# Fitting a nanobody to a bacterial disulfide isomerase

How does a binder cover a surface that is part oily and part polar? At this site on a gammaproteobacterial disulfide isomerase/thiol-disulfide oxidase, helices display the aromatic residues Y32, F36 and W43 among the polar Q35, Q39, E45 and S46, with the strand residues V20, L22 and V49 nearby. Burying nonpolar surface is generally favorable, while burying a polar group without a partner carries a cost.

Target sequence: MWQKMEKASWILDGKKDAPVVLYVFADPFCPYCKQFWQQARPWVESGKVQLRTLLVGVIKPESPATAAAILAAKDPAKTWHDYEASAGKMKLEVPAFIPRRR

Starting nanobody (VHH): QVQLVESGGGLVQAGGSLRLSCAVSGRTSSITSVGWFRQAPGKEREFVATIFWSFGIPLYADSVKGRFTISRDTAKNMVFLQMNSLKIEDTALYYCAVELRGSKSSDDIEKLYAYWGQGTQVTVSS

Computed backbone of the complex, before any changes:
């Protein structure tokens, strides 16, 4: 799992040179994910921990589109940070047309 | 407002195992993490391990990775440190400490921890 997660697309939260690397799965509507994000702030802000977030879309029908909007943002890491800092209340710019993949 | 009581320390031969327990009581609704620190004679206190309360995600100091395991029981507000393959250099007074919501970041990890236990002695002999 860890080796595959290193190759997967993830969002950096923290400094890339932070010595402790944590891989986390997060859904934009997951309340426990938001609690952990808050718990991690002092550790991330001190430069000791970096979070590598794999966004998933499984909790609500809106989750895939919300995750896609974050990943499509100009700065996904900042967008994810601001979204979680707002407790998920920040409005995201969702494209008027979302491509379908089959 | 938060009390921590460590137990499980003692004397053990090198290569042996001990399990430390930490009971957390008082106002526990805002726990961020519960961790273990240790202080050997003549040395500064150092971080050993912590566990984030949300998903039970552990962090370890490099010196104990692969040998120590931290775990928690949220129903009982208890944290455990399983110490395997003990070495003489693991000899120290082991402290349990709690980080509460709202801690400020610091270069010194100890400053994240608001409440501390009195410690339990672990002595590893040859």
């Amino acid at each position: 799992m860890w080796q595959k997660m290193e190759k997967a697309s993830w969002i950096l939260d923290g400094k890339k040179d932070a010595p402790v690397v944590l891989y986390v799965f997060a859904d934009p509507f997951c309340p426990y994910c938001k609690q952990f994000w808050q718990q991690a702030r002092p550790w991330v802000e001190s430069g000791k921990v970096q979070l590598r977030t794999l966004l998933v879309g499984v909790i609500k029908p809106e989750s895939p589109a919300t995750a896609a909007a974050i990943l499509a943002a100009k700065d996904p890491a900042k967008t994810w940070h601001d979204y979680e800092a707002s407790a998920g209340k920040m409005k995201l710019e969702v494209p008027a047309f979302i491509p379908r993949r089959r | 407002q938060v009390q921590l009581v460590e137990s499980g320390g003692g004397l053990v031969q090198a290569g042996g195992s001990l399990r430390l327990s930490c009971a957390v009581s008082g106002r526990t609704s805002s726990i961020t993490s519960v961790g273990w620190f240790r202080q050997a004679p003549g040395k500064e206190r150092e971080f050993v391990a912590t566990i984030f309360w949300s998903f039970g995600i552990p962090l370890y100091a490099d010196s104990v990775k692969g040998r120590f395991t931290i775990s928690r029981d949220t129903a009982k507000n208890m944290v455990f440190l399983q110490m395997n393959s003990l070495k003489i250099e693991d000899t120290a007074l082991y402290y349990c400490a709690v980080e509460l919501r709202g801690s400020k970041s610091s270069d010194d990890i100890e400053k994240l921890y608001a409440y501390w236990g009195q410690g339990t002695q672990v002595t590893v002999s040859s």

Numbering runs sequentially along each chain, without an antibody numbering scheme. At the start, the binder's CDR2 loop covers target F36, its CDR3 runs along target P42 to K48, and both meet target W43. Every structure and binding outcome here comes from computation rather than experiment.

## T to S at position 32

The binder bearing T to S at position 32 is predicted to engage the target more tightly than the starting design does. This CDR1 residue touches target Q39 before and after, but binder W53 and S54 gain hydrogen bonds to Q39, and S54 gains another to the target's F36 backbone. Removing a methyl group may let CDR2 settle closer. This candidate becomes the best design so far.

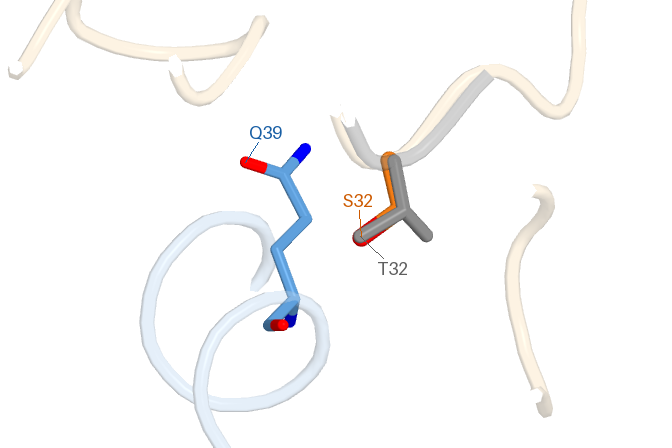
T to S at position 32 beside target Q39, with the old side chain gray, the new one orange and the target blue. Here and below, any dashes link polar atoms that lie close in one sampled model; a bond that most other predictions lack is treated as absent in the text.

## F to L at position 52, S to R at position 103

With F to L at position 52 and S to R at position 103, predicted affinity falls sharply, and both swaps are dropped. Binder F52 in CDR2 lies against target F36, Q39 and W43, whereas S103 in CDR3 only grazes target P42. The candidate has no reliable modelled placement. Losing the ring is a plausible cause, but this pair cannot separate the two effects.

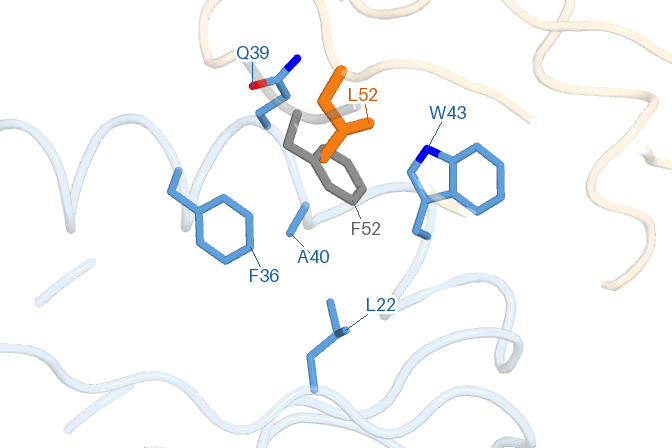
F to L at position 52, with target L22, F36, Q39, A40 and W43.

## S to R at position 54

The modelled interface with S to R at position 54 is likely about as good as that of the best design so far. In CDR2, serine hydrogen-bonds to target Q39 and the F36 backbone. Arginine gives these up, instead touching target Y32 and bonding to Q35, while binder S32 gains a bond to Q39. The trade appears even, and S54 stays.

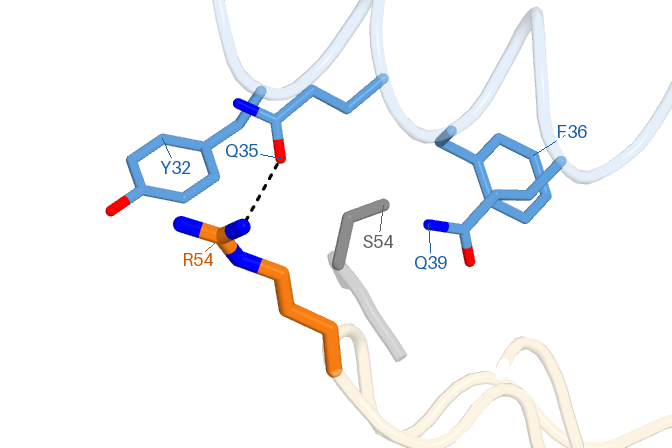
S to R at position 54, with target Y32, Q35, F36 and Q39.

## K to Y at position 104, S to N at position 105

If K to Y at position 104 and S to N at position 105 are applied, binding is expected to go down. Either residue at 104 merely brushes target P42. Its CDR3 neighbor trades packing against target P42, E45 and S46 for a hydrogen bond to E45, and CDR2 loses bonds to target F36 and Q39. Asparagine may fit poorly, though neither swap is isolated. Neither is kept.

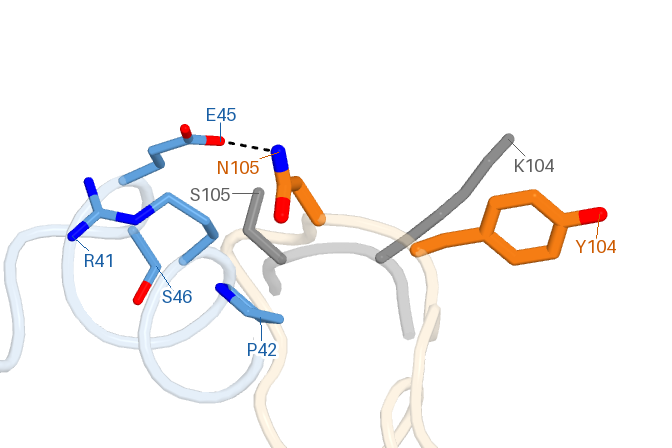
S to N at position 105 and K to Y at position 104, with target R41, P42, E45 and S46.

## S to V at position 33

Under S to V at position 33, predicted binding is worse. This CDR1 residue hardly meets the target in either form, yet binder S32 loses contact with target Q39, and binder E99 loses its hydrogen bond to target W43. The branched valine may displace its neighbors, so serine remains.

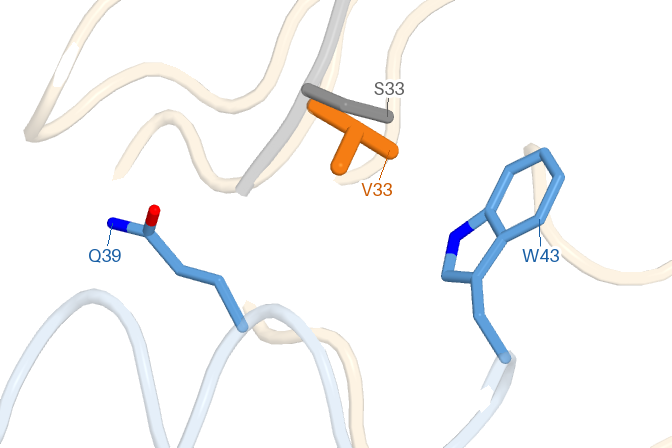
S to V at position 33, with target Q39 and W43.

## I to V at position 109

I to V at position 109 is an affinity-neutral change in the prediction. Both side chains rest on target W43 and K48, suggesting that the extra carbon adds little at this CDR3 position. I109 is retained.

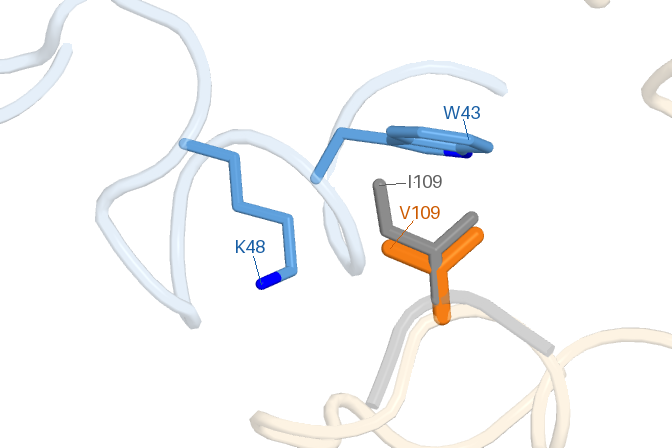
I to V at position 109, with target W43 and K48.

## E to I at position 99

The binder bearing E to I at position 99 is predicted to engage the target about as tightly as the best design so far. Glutamate in CDR3 hydrogen-bonds to target W43, while isoleucine packs against it and binder Y113 loses its own contact there. Tryptophan offers both an NH donor and a broad nonpolar face, which may explain why either chemistry serves. E99 stays.

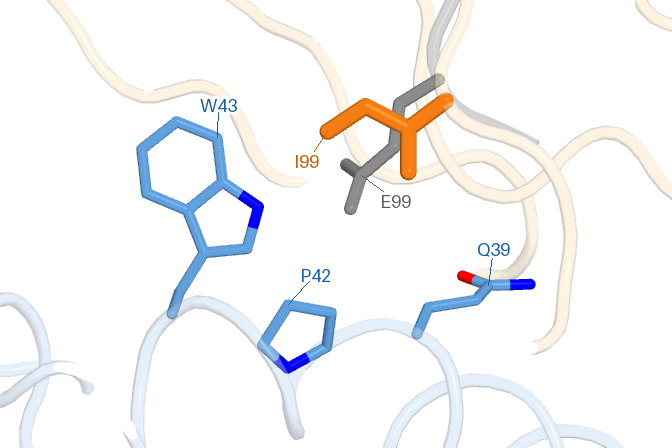
E to I at position 99, with target Q39, P42 and W43.

## I to T at position 31, S to A at position 105

As a result of I to T at position 31 and S to A at position 105, predicted affinity increases. Position 31 in CDR1 stays at the fringe of target Q39. Alanine preserves serine's packing on target P42, E45 and S46, although binder W53 loses its backbone bond to Q39. Shedding an exposed nonpolar group or a partly buried hydroxyl could help, but the contacts do not settle it. Both swaps are carried forward.

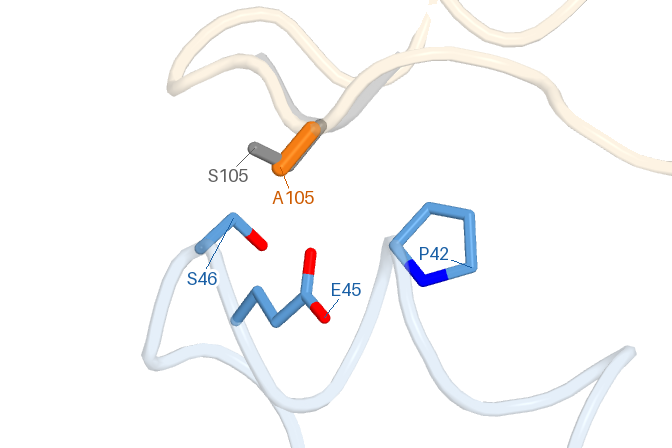
S to A at position 105, with target P42, E45 and S46.

## E to V at position 99

The modelled interface with E to V at position 99 is likely worse than that of the best design so far. The hydrogen bond to target W43 disappears with no stable contact in its place, and binder I109 leaves target K48. Since isoleucine is tolerated on the earlier design, valine is probably too short to reach W43. The swap is dropped.

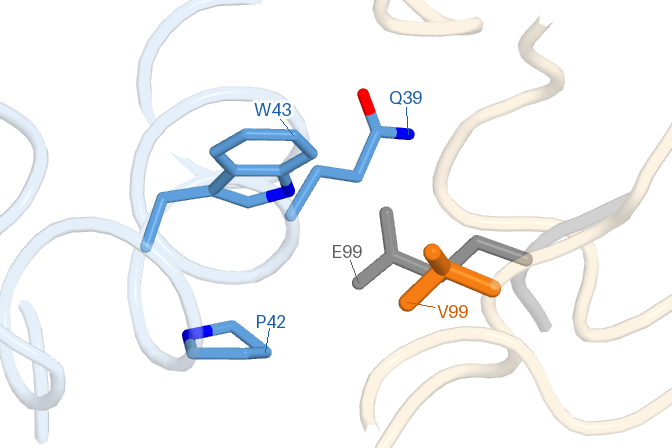
E to V at position 99, with target Q39, P42 and W43.

## F to L at position 52

If F to L at position 52 is applied alone, binding is expected to go down steeply. Leucine still touches target F36 and W43 but misses Q39. Binder S32 also loses Q39, and binder F55 loses target C33. A broad, flat ring seems to fill this space as leucine cannot, and its loss could account for the earlier paired result. F52 remains.

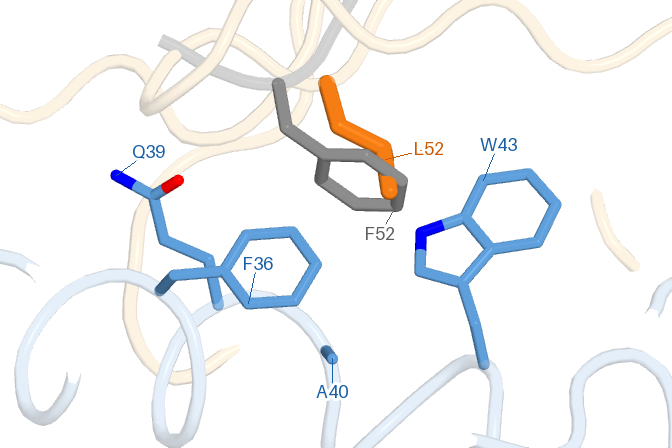
F to L at position 52, with target F36, Q39, A40 and W43.

## L to F at position 59

Under L to F at position 59, modelled binding is worse. Leucine in CDR2 contacts target L22 and W43, whereas phenylalanine contacts V20, W43 and V49. Meanwhile, the binder's framework F47 loses target W43 and its L112 loses target P42. The larger ring may push these neighbors away, and L59 is kept.

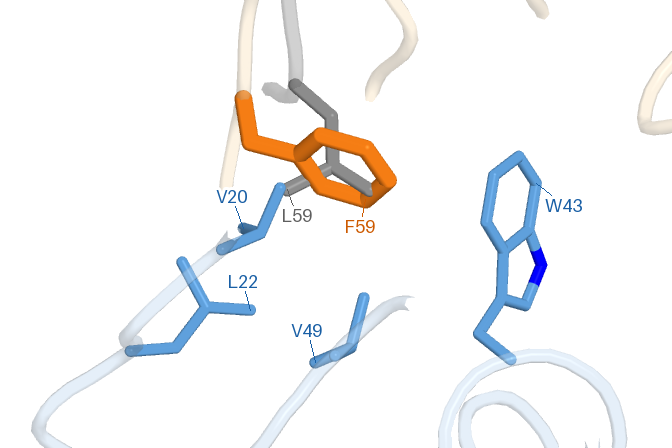
L to F at position 59, with target V20, L22, W43 and V49.

## D to Q at position 107

For the complex, D to Q at position 107 is computed to be affinity-neutral. This CDR3 residue bonds to target K48 through its own backbone, a link that survives the swap. Glutamine adds a hydrogen bond to the target's S46 backbone, perhaps only replacing bonds to water. D107 stays.

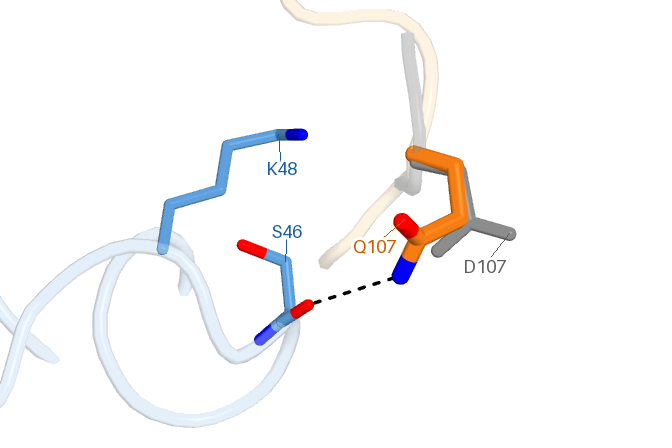
D to Q at position 107, with target S46 and K48.

## F to T at position 52

The binder bearing F to T at position 52 is predicted to engage the target far less tightly than the best design so far. The candidate cannot be placed with confidence, so its contacts are unknown. Small, polar threonine presumably cannot replace a ring spanning target F36, Q39 and W43. It is discarded.

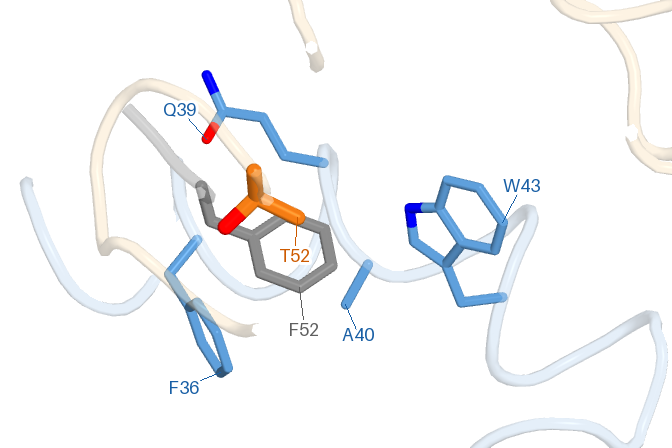
F to T at position 52, with target F36, Q39, A40 and W43.

## S to T at position 106

With S to T at position 106, predicted affinity holds. Both residues only skim target S46 and K48, so the added methyl in CDR3 probably has little to act on. Binder L112 loses target P42 without evident cost. S106 is retained.

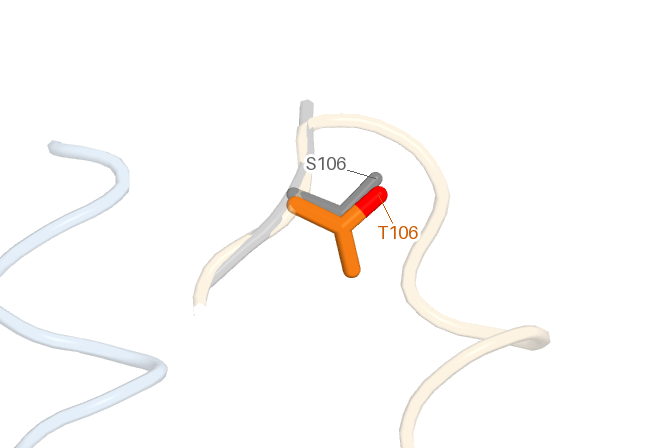
S to T at position 106, with no target residue near enough to be drawn.

## F to M at position 55

The modelled interface with F to M at position 55 is likely better than that of the best design so far. Methionine keeps this CDR2 position against target Y32, C33 and F36. Binder W53 regains its backbone bond to target Q39, and binder L59 shifts from target L22 to V20. A flexible, sulfur-containing chain may fit between the aromatic rings more easily than a rigid ring does. The swap is carried forward.

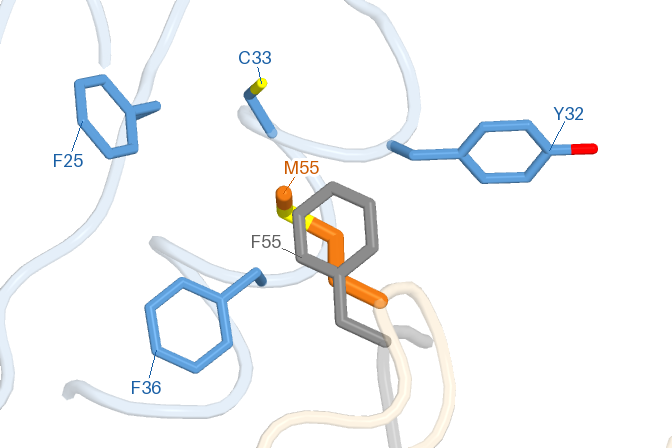
F to M at position 55, with target F25, Y32, C33 and F36.

## Y to T at position 113

If Y to T at position 113 is applied, binding is expected to drop heavily. Tyrosine in CDR3 leans on target W43, while threonine makes no lasting target contact. That contact also vanishes in the neutral E to I candidate, so its loss may not be the whole explanation. The ring might also support the loop's shape. Y113 stays.

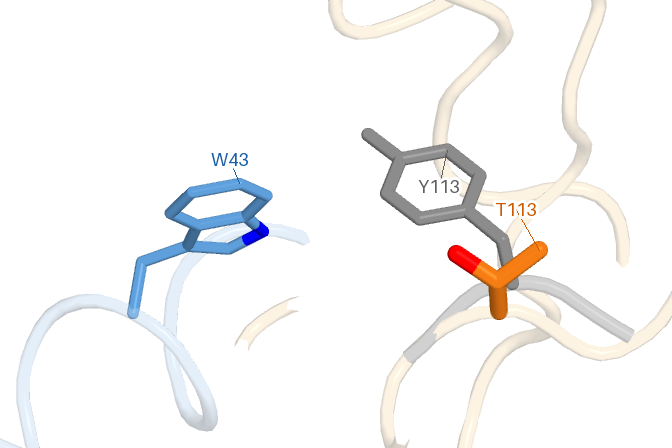
Y to T at position 113, with target W43.

## S to K at position 54, P to S at position 58

Under S to K at position 54 and P to S at position 58, predicted binding is far worse. Lysine touches target Y32 but forfeits serine's hydrogen bonds to Q39 and the Y32 and F36 backbones. Binder W53, M55 and L59 also lose contacts. Position 58 stays marginal to target L22, though removing proline may loosen CDR2. Arginine at 54 is tolerated earlier, so size or charge alone is a doubtful explanation, and neither swap is isolated. Both are dropped.

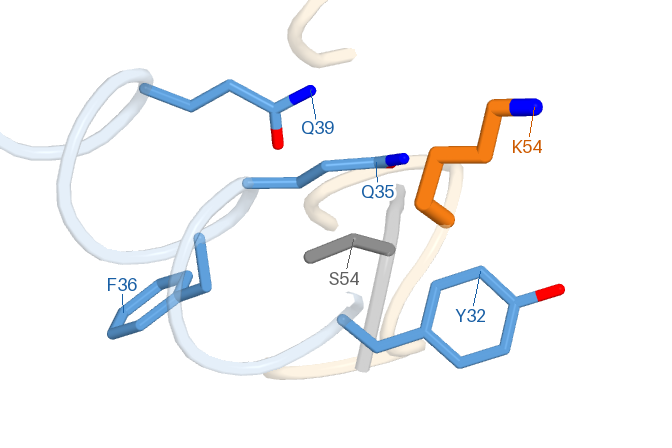
S to K at position 54, with target Y32, Q35, F36 and Q39.

## What this target wants from a binder

The best design overall carries I to T at position 31, T to S at position 32, F to M at position 55 and S to A at position 105. Its predicted binding is far better than the starting design's, with a confidently modelled interface.

Final nanobody: QVQLVESGGGLVQAGGSLRLSCAVSGRTSSTSSVGWFRQAPGKEREFVATIFWSMGIPLYADSVKGRFTISRDTAKNMVFLQMNSLKIEDTALYYCAVELRGSKASDDIEKLYAYWGQGTQVTVSS

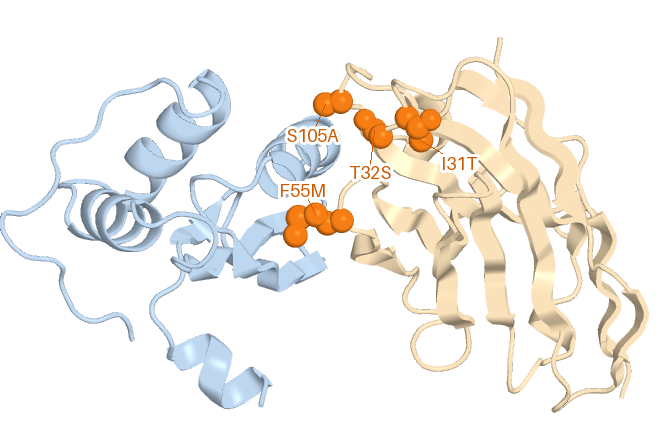
The whole final complex, with the target pale blue, the binder pale orange and side chains that differ from the start as orange spheres.

The predictions favor an aromatic F at binder position 52, spanning target F36, Q39 and W43, and a flexible nonpolar M at 55 against target Y32, C33 and F36. Around target W43, they favor the ring of Y113, aliphatic residues at 59 and 109, and a side chain at 99 long enough to bond or pack.

Near target Q39, they favor small serines at binder positions 32 and 33, with a hydrogen-bonding S at 54, where R does about as well. A small A at 105 suits target P42, E45 and S46, although its benefit is seen only alongside T31. The swaps tried at 106 and 107 make little difference.

The predictions argue against shrinking the rings at 52 and 113, adding bulk at 33 or 59, and shortening 99 to valine. They also disfavor pairing Y104 with N105, or K54 with S58.